# Mutating a minibinder against a Nocardioides acyl-CoA thioesterase

The target is an acyl-CoA thioesterase from an unclassified Nocardioides.

Target sequence: MSDTAPLHQLEFRLSYADTDPAGILYYAAWFPWMERLQSEWFWMNGLRQDQLAAEHGFWSVTCHTECDYLVPVGLFDHIRAELRVGRVGRRSFDMLHHLVRTEDQRLVGRGLIRVVTVTPSGESTPIPDLLRRHLDAWVQGHPLPADVSP

Starting binder sequence: QSFFSSSSKGLLAKAILEDGEDLTLKIVLDDNHVKVEITRNGKKRTKERPVKGTADEVLKAIDDLVKELLSQ

The predicted pose of the binder on its target:
């Protein structure tokens, strides 16, 4: 368990949109929540994902996703989704998602999303400095402040 | 209860009710493959297949693999 606060977090209660008819989490429900969490973090740091190429000369693309479903959860369970940094490479990095049931603080799911930075033409490129600074700072335990509120 | 069905969703719900915390699931998505791993009572079973195209095709592949793993 890391002592560093997550880059960002969201809290939500599972609803009928997230569950199957038996009231059990539909396994694909974690993917939209993980995407929202990442998008909000980029937004908070001035890295508007629909403007990256025009403003900063790169795109971020997902090349690999893993999702572990560790504990069954169901309708109306309350979840805290936490975003953290994993491996930071030269041209790619891993974003780690911890999904915690707040009622008992149990880790119920875990995600890994590998992001590659690419030029507008699609070639991989070293992680741009403005993005790398945030990733490295978090890994070193000294996260940079966000530019705006979510 | 009649909520259990042969669909992937119904089979998963039935397995969870029967096994509870002894069942875990892992989904891995790469550019051209979907892999699903189910650990049930300590035994790991895995299936994967190539997938092309849209998010709907990826979700369908996940559903199919989950159904295959749970119906055995």
């Amino acid at each position: 368990m890391s002592d560093t606060a997550p880059l960002h977090q969201l809290e939500f209660r599972l609803s009928y949109a997230d569950t199957d008819p038996a009231g059990i989490l539909y396994y694909a429900a974690w993917f939209p929540w993980m995407e929202r969490l990442q998008s909000e973090w980029f937004w908070m740091n001035g890295l508007r994902q629909d403007q990256l190429a025009a403003e900063h000369g790169f795109w971020s693309v997902t090349c690999h996703t893993e999702c572990d479903y560790l504990v069954p959860v169901g309708l109306f369970d309350h979840i805290r989704a936490e975003l953290r940094v994993g491996r930071v490479g030269r041209r790619s990095f891993d974003m780690l998602h911890h999904l915690v049931r707040t009622e008992d603080q149990r880790l119920v799911g875990r995600g890994l999303i590998r992001v590659v930075t690419v030029t507008p033409s699609g070639e991989s490129t070293p992680i741009p400095d403005l993005l790398r600074r945030h990733l490295d700072a978090w890994v070193q335990g000294h996260p940079l402040p966000a530019d705006v509120s979510p | 209860q009649s909520f259990f069905s042969s669909s992937s969703k119904g089979l998963l719900a039935k397995a969870i009710l029967e096994d509870g915390e002894d069942l875990t699931l892992k989904i891995v998505l790469d550019d051209n493959h979907v892999k699903v791993e189910i650990t049930r009572n300590g035994k790991k079973r895995t299936k994967e297949r190539p997938v092309k195209g849209t998010a709907d095709e990826v979700l369908k592949a996940i559903d199919d693999l989950v159904k295959e793993l749970l119906s055995q």

All structures and effects described here are predicted by models, and none has been checked by experiment.

Round 1. Ile16Trp enlarges a residue in the binder's first helix that rests against target Ile24 and Pro72. The variant is predicted to bind more tightly than the starting design and becomes the current lead. Tryptophan keeps both contacts and also reaches target Tyr69, while binder Leu17 now meets Ile24. The broad indole ring probably covers this hydrophobic patch more fully than isoleucine can.

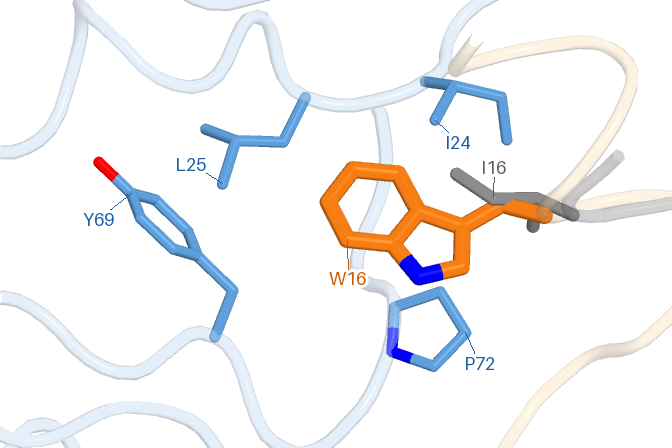
Ile16Trp, with the old side chain in gray, the new one in orange, and target Ile24, Leu25, Tyr69 and Pro72 in blue. Only one of the repeated predictions is pictured each time, with dashes for its possible hydrogen bonds; only those that persist from model to model count as bonds in the text.

Round 2. Leu25Phe/Lys26Leu alters the binder's first strand. Binder Leu25 touches target Tyr27 and Tyr69 and pairs with the Tyr69 backbone, while Lys26 lies across target Glu66 and Asp68, forming a salt bridge to Glu66. The predicted effect is strongly negative, and the lead stands. The variant cannot be placed reliably on the target, so its contacts are unknown. Crowding by phenylalanine and loss of a complementary charge are both plausible causes.

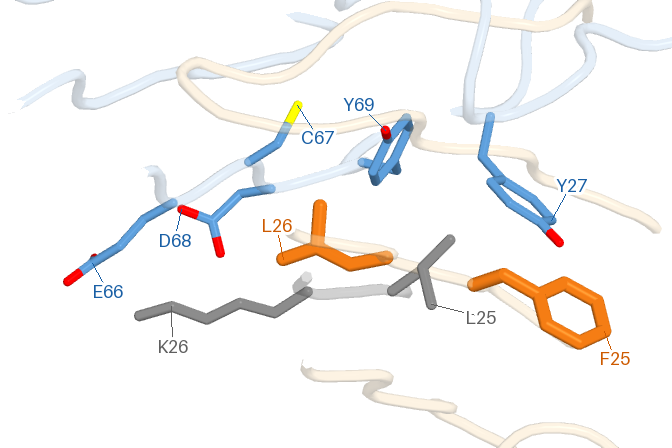
Leu25Phe/Lys26Leu, laid onto the earlier design's pose, with target Tyr27, Glu66, Asp68 and Tyr69.

Round 3. Ala13Thr/Thr24Ala changes a first-helix alanine that touches target Ile24 and a first-strand threonine that touches target Leu70. This pair is predicted to bind more weakly and is dropped. Thr13 adds a hydrogen bond to target Asp20, but Ala24 loses Leu70 and only grazes Tyr69. The lost packing may outweigh the new bond, or a branched threonine may suit the helix poorly.

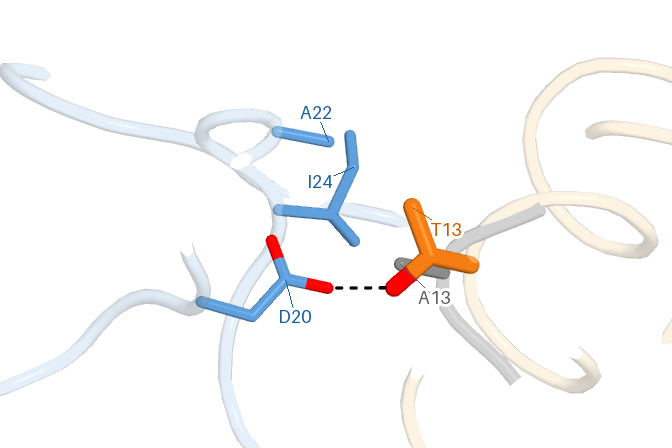
Ala13Thr beside target Asp20, Ala22 and Ile24.

Round 4. Lys9Gln/Ala13Ser modifies the first helix, where Lys9 leans on target Asp20 and Tyr26, and Ala13 on Ile24. The predicted effect is positive, and both mutations join Trp16 in the current lead. Each new side chain hydrogen-bonds to Asp20, and Gln9 also bonds to the backbone of target Leu25 and Tyr27. This network with the target loop apparently more than offsets the loss of binder Asp63's hydrogen bonds to Tyr26 and Tyr27, though neither mutation can be credited alone.

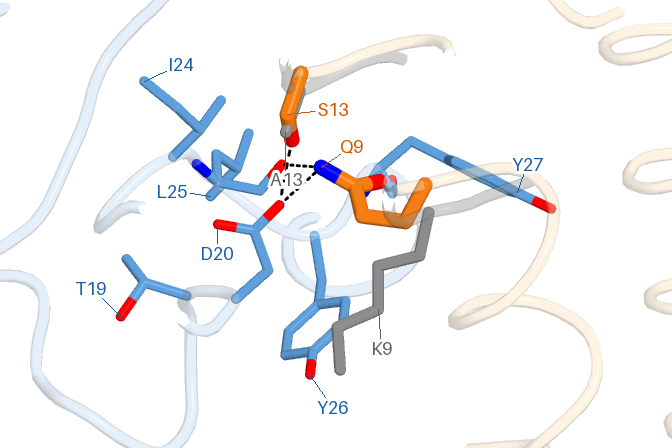
Lys9Gln/Ala13Ser with target Asp20, Ile24, Leu25, Tyr26 and Tyr27.

Round 5. Glu21Asp/Asp30Glu shortens one acidic side chain and lengthens another. Glu21, in a binder loop, touches target Val71 and forms a salt bridge with Arg106, and first-strand Asp30 hydrogen-bonds to target His64. Binding is predicted to be weaker, so the lead is retained. Asp21 keeps the bridge but leaves Val71, and Glu30 keeps its bond while adding packing against His64. Elsewhere, binder Gln9 loses its hydrogen bond to target Asp20, which may contribute to the decline.

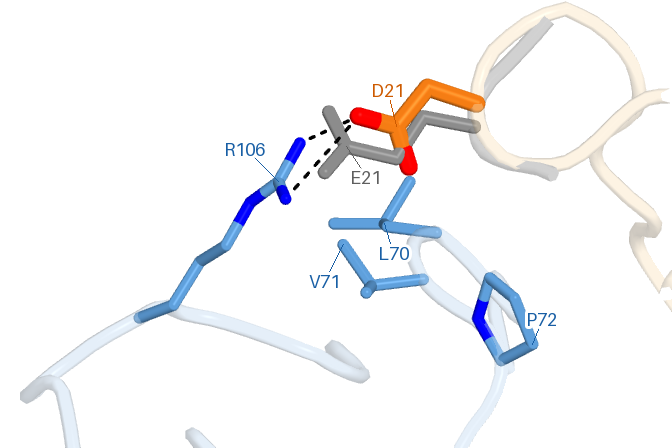
Glu21Asp near target Leu70, Val71, Pro72 and Arg106.

Round 6. Glu21Asp now appears alone, shortening the loop residue that contacts target Val71 and Arg106. Predicted binding is about the same, and the lead keeps Glu21. Aspartate holds both contacts here, so either acid seems able to serve. The previous round's decline therefore probably involves Asp30Glu, alone or in that combination.

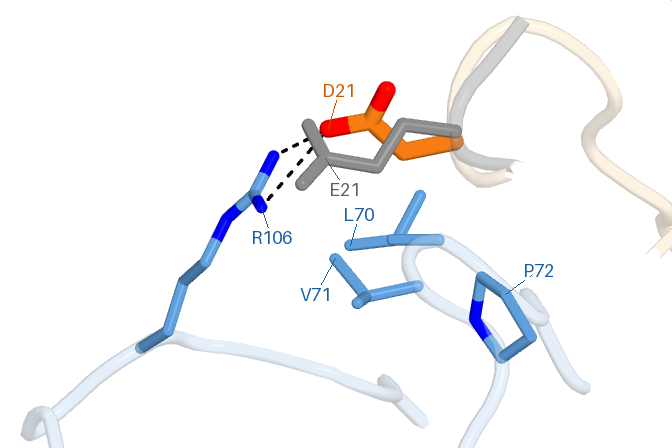
Glu21Asp with target Leu70, Val71, Pro72 and Arg106.

Round 7. Gln9Asn/Thr24Met/Leu25Met/Ile27Leu combines one helix mutation with three in the first strand. Binder Gln9 bonds to target Asp20 and the nearby loop backbone, and Thr24 touches target Leu70. Binder Leu25 and Ile27 both contact target Tyr69 and pair with the backbones of Tyr69 and Cys67, respectively. The predicted effect is neutral, leaving the lead in place. The strand keeps these contacts and Met25 adds target Tyr27, while Asn9 holds Asp20 but loses the backbone bonds. Gains and losses may cancel.

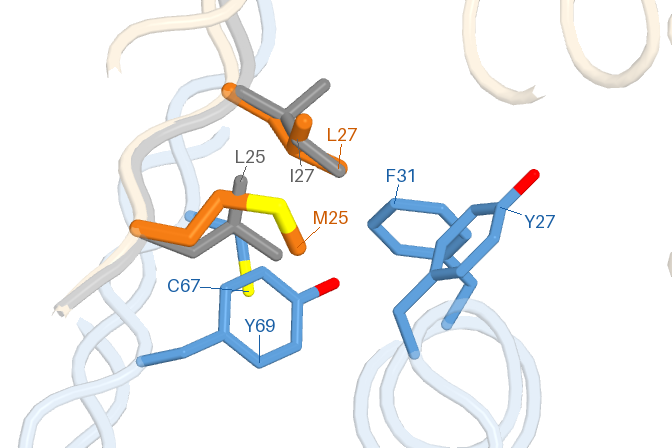
Ile27Leu and Leu25Met against target Tyr27, Phe31, Cys67 and Tyr69.

Round 8. Gln9Lys/Ser13Ala/Trp16Ile/Lys26Arg restores the original first helix and exchanges the strand lysine that bridges to target Glu66. In the lead, Gln9 and Ser13 bond to target Asp20, and Trp16 covers target Ile24, Tyr69 and Pro72. The variant is predicted to bind far more weakly and is discarded. Arg26 bridges to both Glu66 and Asp68, but the helix loses its hydrogen bonds to the target loop and its Tyr69 contact. Undoing rounds 1 and 4 is the likely cause.

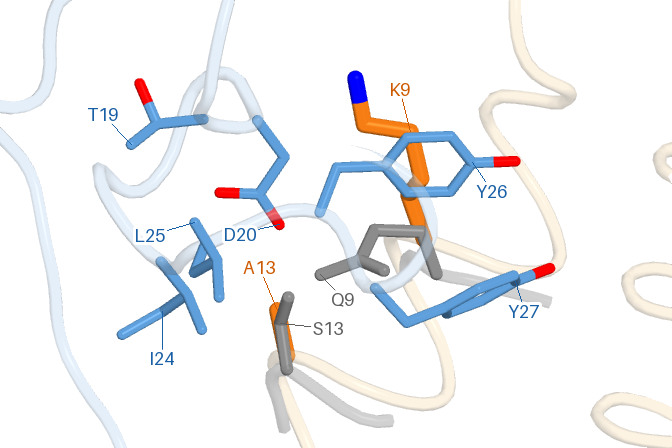
Gln9Lys and Ser13Ala beside target Asp20, Ile24, Leu25, Tyr26 and Tyr27.

Round 9. Val28Tyr places an aromatic ring on the first strand, where valine rests against target Glu66. The predicted effect is large and negative, so Val28 stays. Tyr28 touches target His64 as well as Glu66, and other contacts appear, yet binder Gln9 loses its bond to target Asp20. The bulky ring may shift how the binder sits, but the contacts do not readily explain so large a drop.

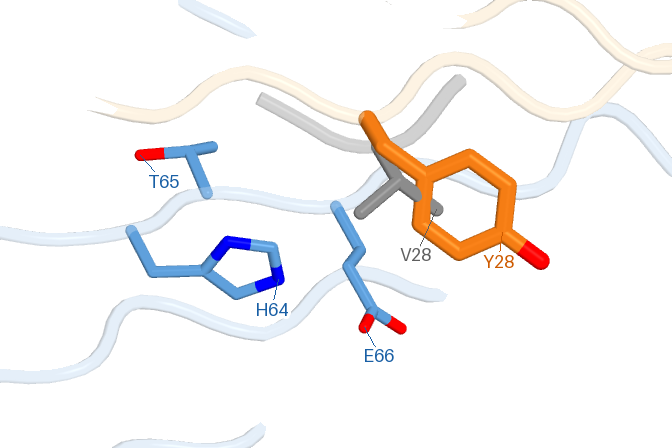
Val28Tyr alongside target His64, Thr65 and Glu66.

Round 10. Leu17Arg/Glu21Asp replaces a first-helix leucine that touches target Ile24, along with the loop glutamate that meets target Val71 and Arg106. The design is predicted to bind more weakly, and neither mutation is kept. Arg17 still touches Ile24 and bonds to the backbone of target Ala22, but Asp21 has no lasting contact. Since Glu21Asp alone is neutral, the arginine or the pairing probably carries the cost, perhaps by placing a charge at a hydrophobic patch.

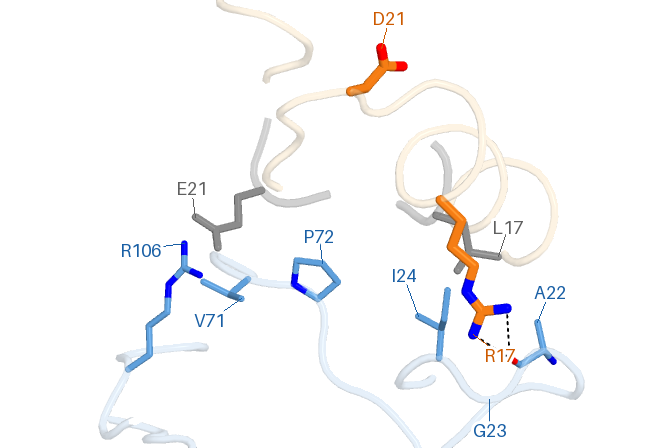
Leu17Arg/Glu21Asp with target Ala22, Ile24, Val71, Pro72 and Arg106.

Round 11. Glu21Gly/Lys26Val substitutes uncharged residues for the binder's salt-bridge partners of target Arg106 and Glu66. Much weaker binding is predicted, and the lead is unchanged. Gly21 only brushes target Pro72, and Val26 touches only Asp68. Losing both bridges is the probable reason, and glycine may also loosen the binder loop.

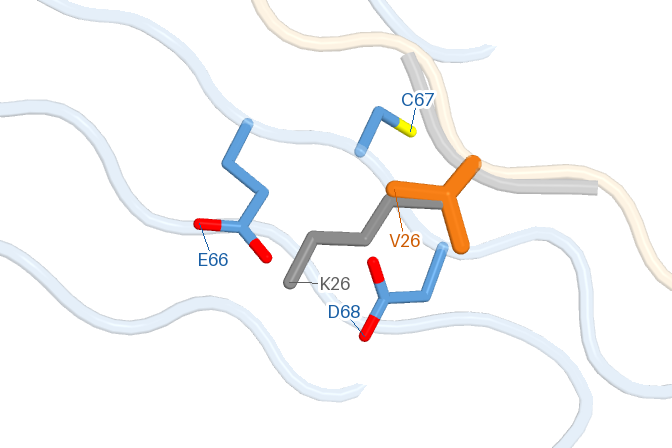
Lys26Val opposite target Glu66, Cys67 and Asp68.

Round 12. Lys26Arg/His33Ser changes the lysine lying over target Glu66 and Asp68, plus a second-strand histidine with no persistent target contact. Predicted binding hardly changes, so the lead stands. Arg26 forms salt bridges with both acids, while Ser33 stays out of the interface. An extra surface bridge may add little because charged groups must give up favorable contacts with water to pair.

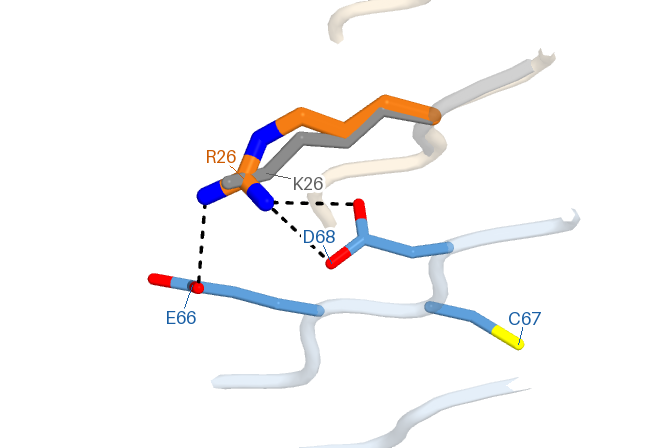
Lys26Arg opposite target Glu66, Cys67 and Asp68.

Round 13. Lys26Arg/Asp30Glu/Asp31Pro/Val66Ile spans the binder's first strand, the following loop and the second helix. Lys26 bridges to target Glu66, Asp30 bonds to target His64, Asp31 skims target Thr62 and Cys63, and Val66 has no stable contact. The variant is predicted to bind more tightly, and all four mutations enter the current lead. Arg26 bridges to Glu66 and Asp68, Glu30 adds packing against His64, Pro31 rests on Cys63, and Ile66 reaches target Tyr27. Arg26 and Glu30 bring no evident gain in earlier combinations, so the new nonpolar contacts may matter, but no variant isolates them.

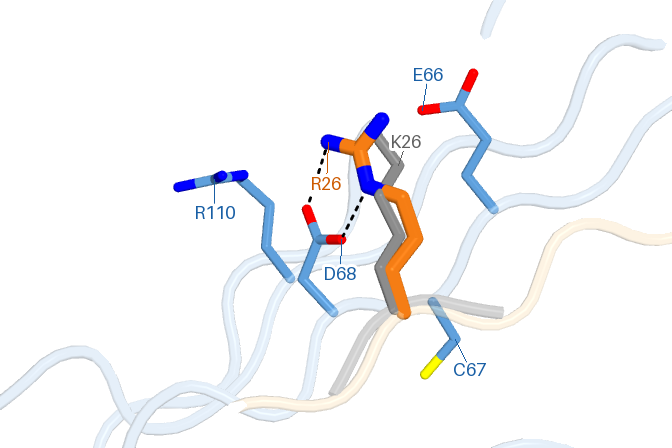
Lys26Arg with target Glu66, Cys67, Asp68 and Arg110.

Round 14. Gln9Asn/Leu23Tyr shortens the glutamine bonded to the target's Asp20 loop and enlarges a first-strand leucine that lightly contacts target Tyr69. The predicted effect is strongly negative, and the pair is dropped. Asn9 preserves the hydrogen bonds, and Tyr23 only grazes target Tyr69 and Leu70. However, binder Glu21 loses target Arg106, and binder Leu12 and Asp63 lose contacts with target Tyr27. Because Asn9 is tolerated in round 7, disruption by the tyrosine seems the likelier cause.

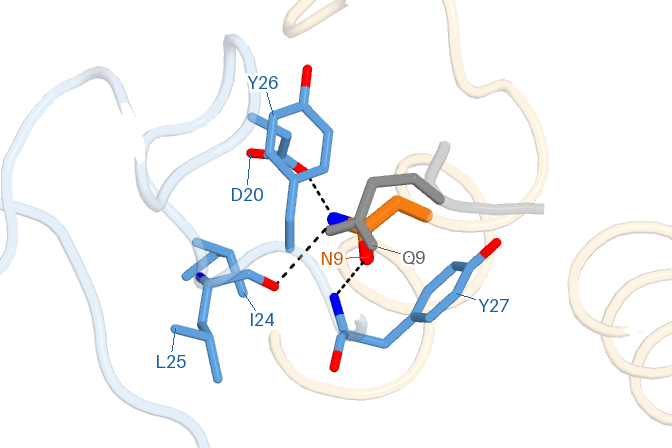
Gln9Asn beside target Asp20, Ile24, Leu25, Tyr26 and Tyr27.

Round 15. Glu57Asp shortens a second-helix residue that makes no regular contact with the target. The predicted effect is neutral, and the lead keeps Glu57. Aspartate likewise stays clear of the target, so this charge-preserving change probably leaves the interface undisturbed.

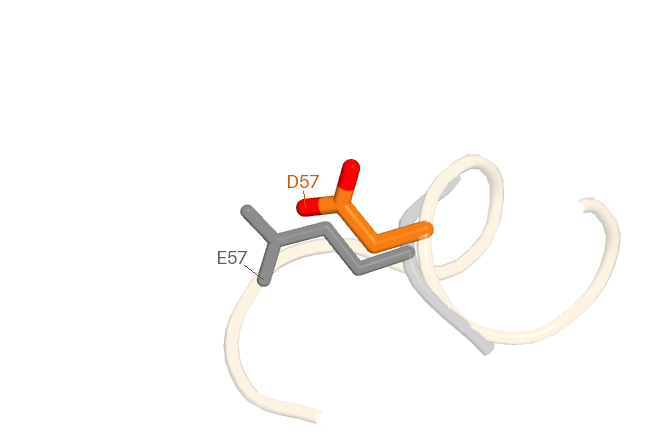
Glu57Asp, with no target residue near enough to be drawn.

Round 16. Trp16Arg/Glu21Asp/Lys35Glu/Lys67Leu alters the tryptophan covering target Ile24, Tyr69 and Pro72, and the glutamate paired with target Arg106. Binder Lys35, in the second strand, and Lys67, in the second helix, have no sustained target contacts. This design is predicted to bind far more weakly and is set aside. Arg16 retains only Pro72, the other new residues make no stable contact, and binder Gln9 loses target Asp20. Replacing the aromatic ring with a charged group is a likely contributor.

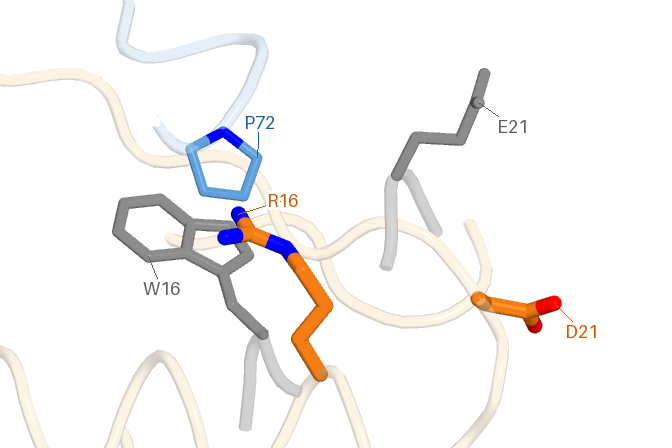
Trp16Arg and Glu21Asp near target Pro72, with the old binder laid onto the new pose.

Round 17. Gln9Lys/Ser13Ala/Trp16Ile/Glu30Asp returns four positions to their starting residues. In the lead, Gln9 and Ser13 bond to target Asp20, Trp16 reaches target Tyr69, and Glu30 lies against target His64. The predicted effect is negative, so the lead holds. Asp30 still hydrogen-bonds to His64, but the helix gives up its loop hydrogen bonds and Tyr69. As in round 8, the helix reversions probably account for the loss.

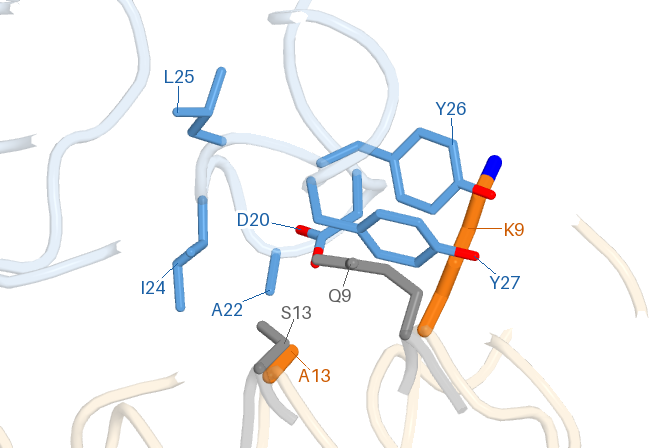
Gln9Lys and Ser13Ala with target Asp20, Ala22, Ile24, Tyr26 and Tyr27.

Round 18. Ser7Glu/Glu21Asp changes two binder loop residues: Ser7 has no consistent target contact, and Glu21 pairs with target Arg106. Binding is predicted to stay about level, and neither mutation is adopted. Glu7 finds no lasting partner, while Asp21 keeps the bridge and touches target Val71. The shorter acid again seems adequate here.

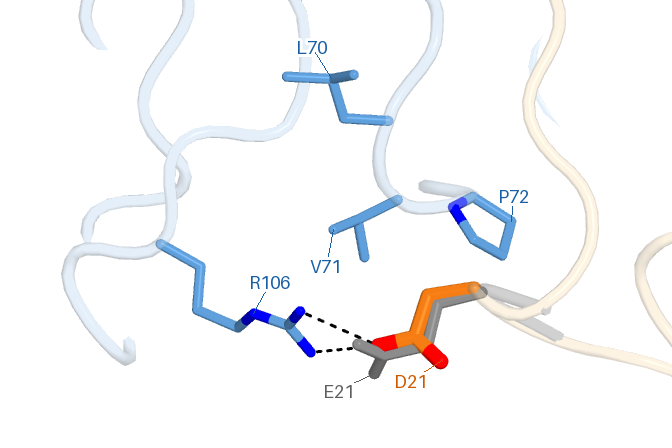
Glu21Asp beside target Leu70, Val71, Pro72 and Arg106.

The best design overall is the lead from round 13. It carries Lys9Gln/Ala13Ser/Ile16Trp/Lys26Arg/Asp30Glu/Asp31Pro/Val66Ile, has a confidently modelled interface, and is predicted to bind far more tightly than the starting design.

Final binder sequence: QSFFSSSSQGLLSKAWLEDGEDLTLRIVLEPNHVKVEITRNGKKRTKERPVKGTADEVLKAIDDLIKELLSQ

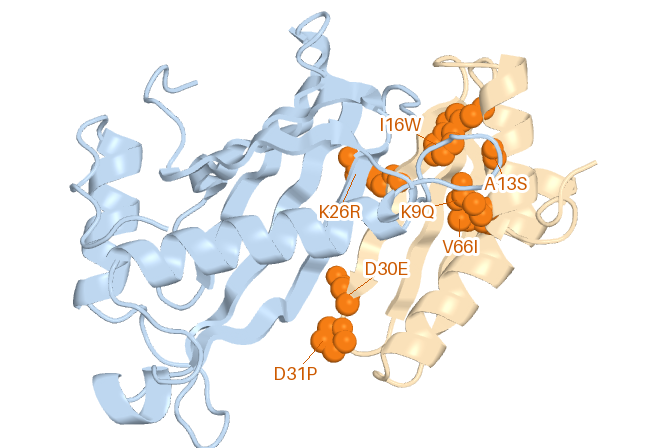
The whole final complex, with the target in pale blue, the binder in pale orange, and side chains that differ from the start as orange spheres.

The predictions favor a binder whose first strand pairs, through the backbone at positions 25, 27 and 29, with target Tyr69, Cys67 and Thr65. Along that strand they favor aliphatic side chains at 25 and 27, lysine or arginine at 26 facing target Glu66 and Asp68, and compact valine at 28. In the first helix, they favor tryptophan at 16 over target Ile24, Tyr69 and Pro72, with Gln9 and Ser13 together hydrogen-bonding to the Asp20 loop. An acid at binder position 21 complements target Arg106, and nonpolar residues at 12, 27, 62 and 66 surround target Tyr27. Glu30, Pro31 and Ile66 are favored only as a group with Arg26.

The predictions argue against tyrosine at 28. On evidence from combined mutations, they also disfavor aromatic rings at 23 or 25, arginine at 16 or 17, and removing the charges at 21 and 26.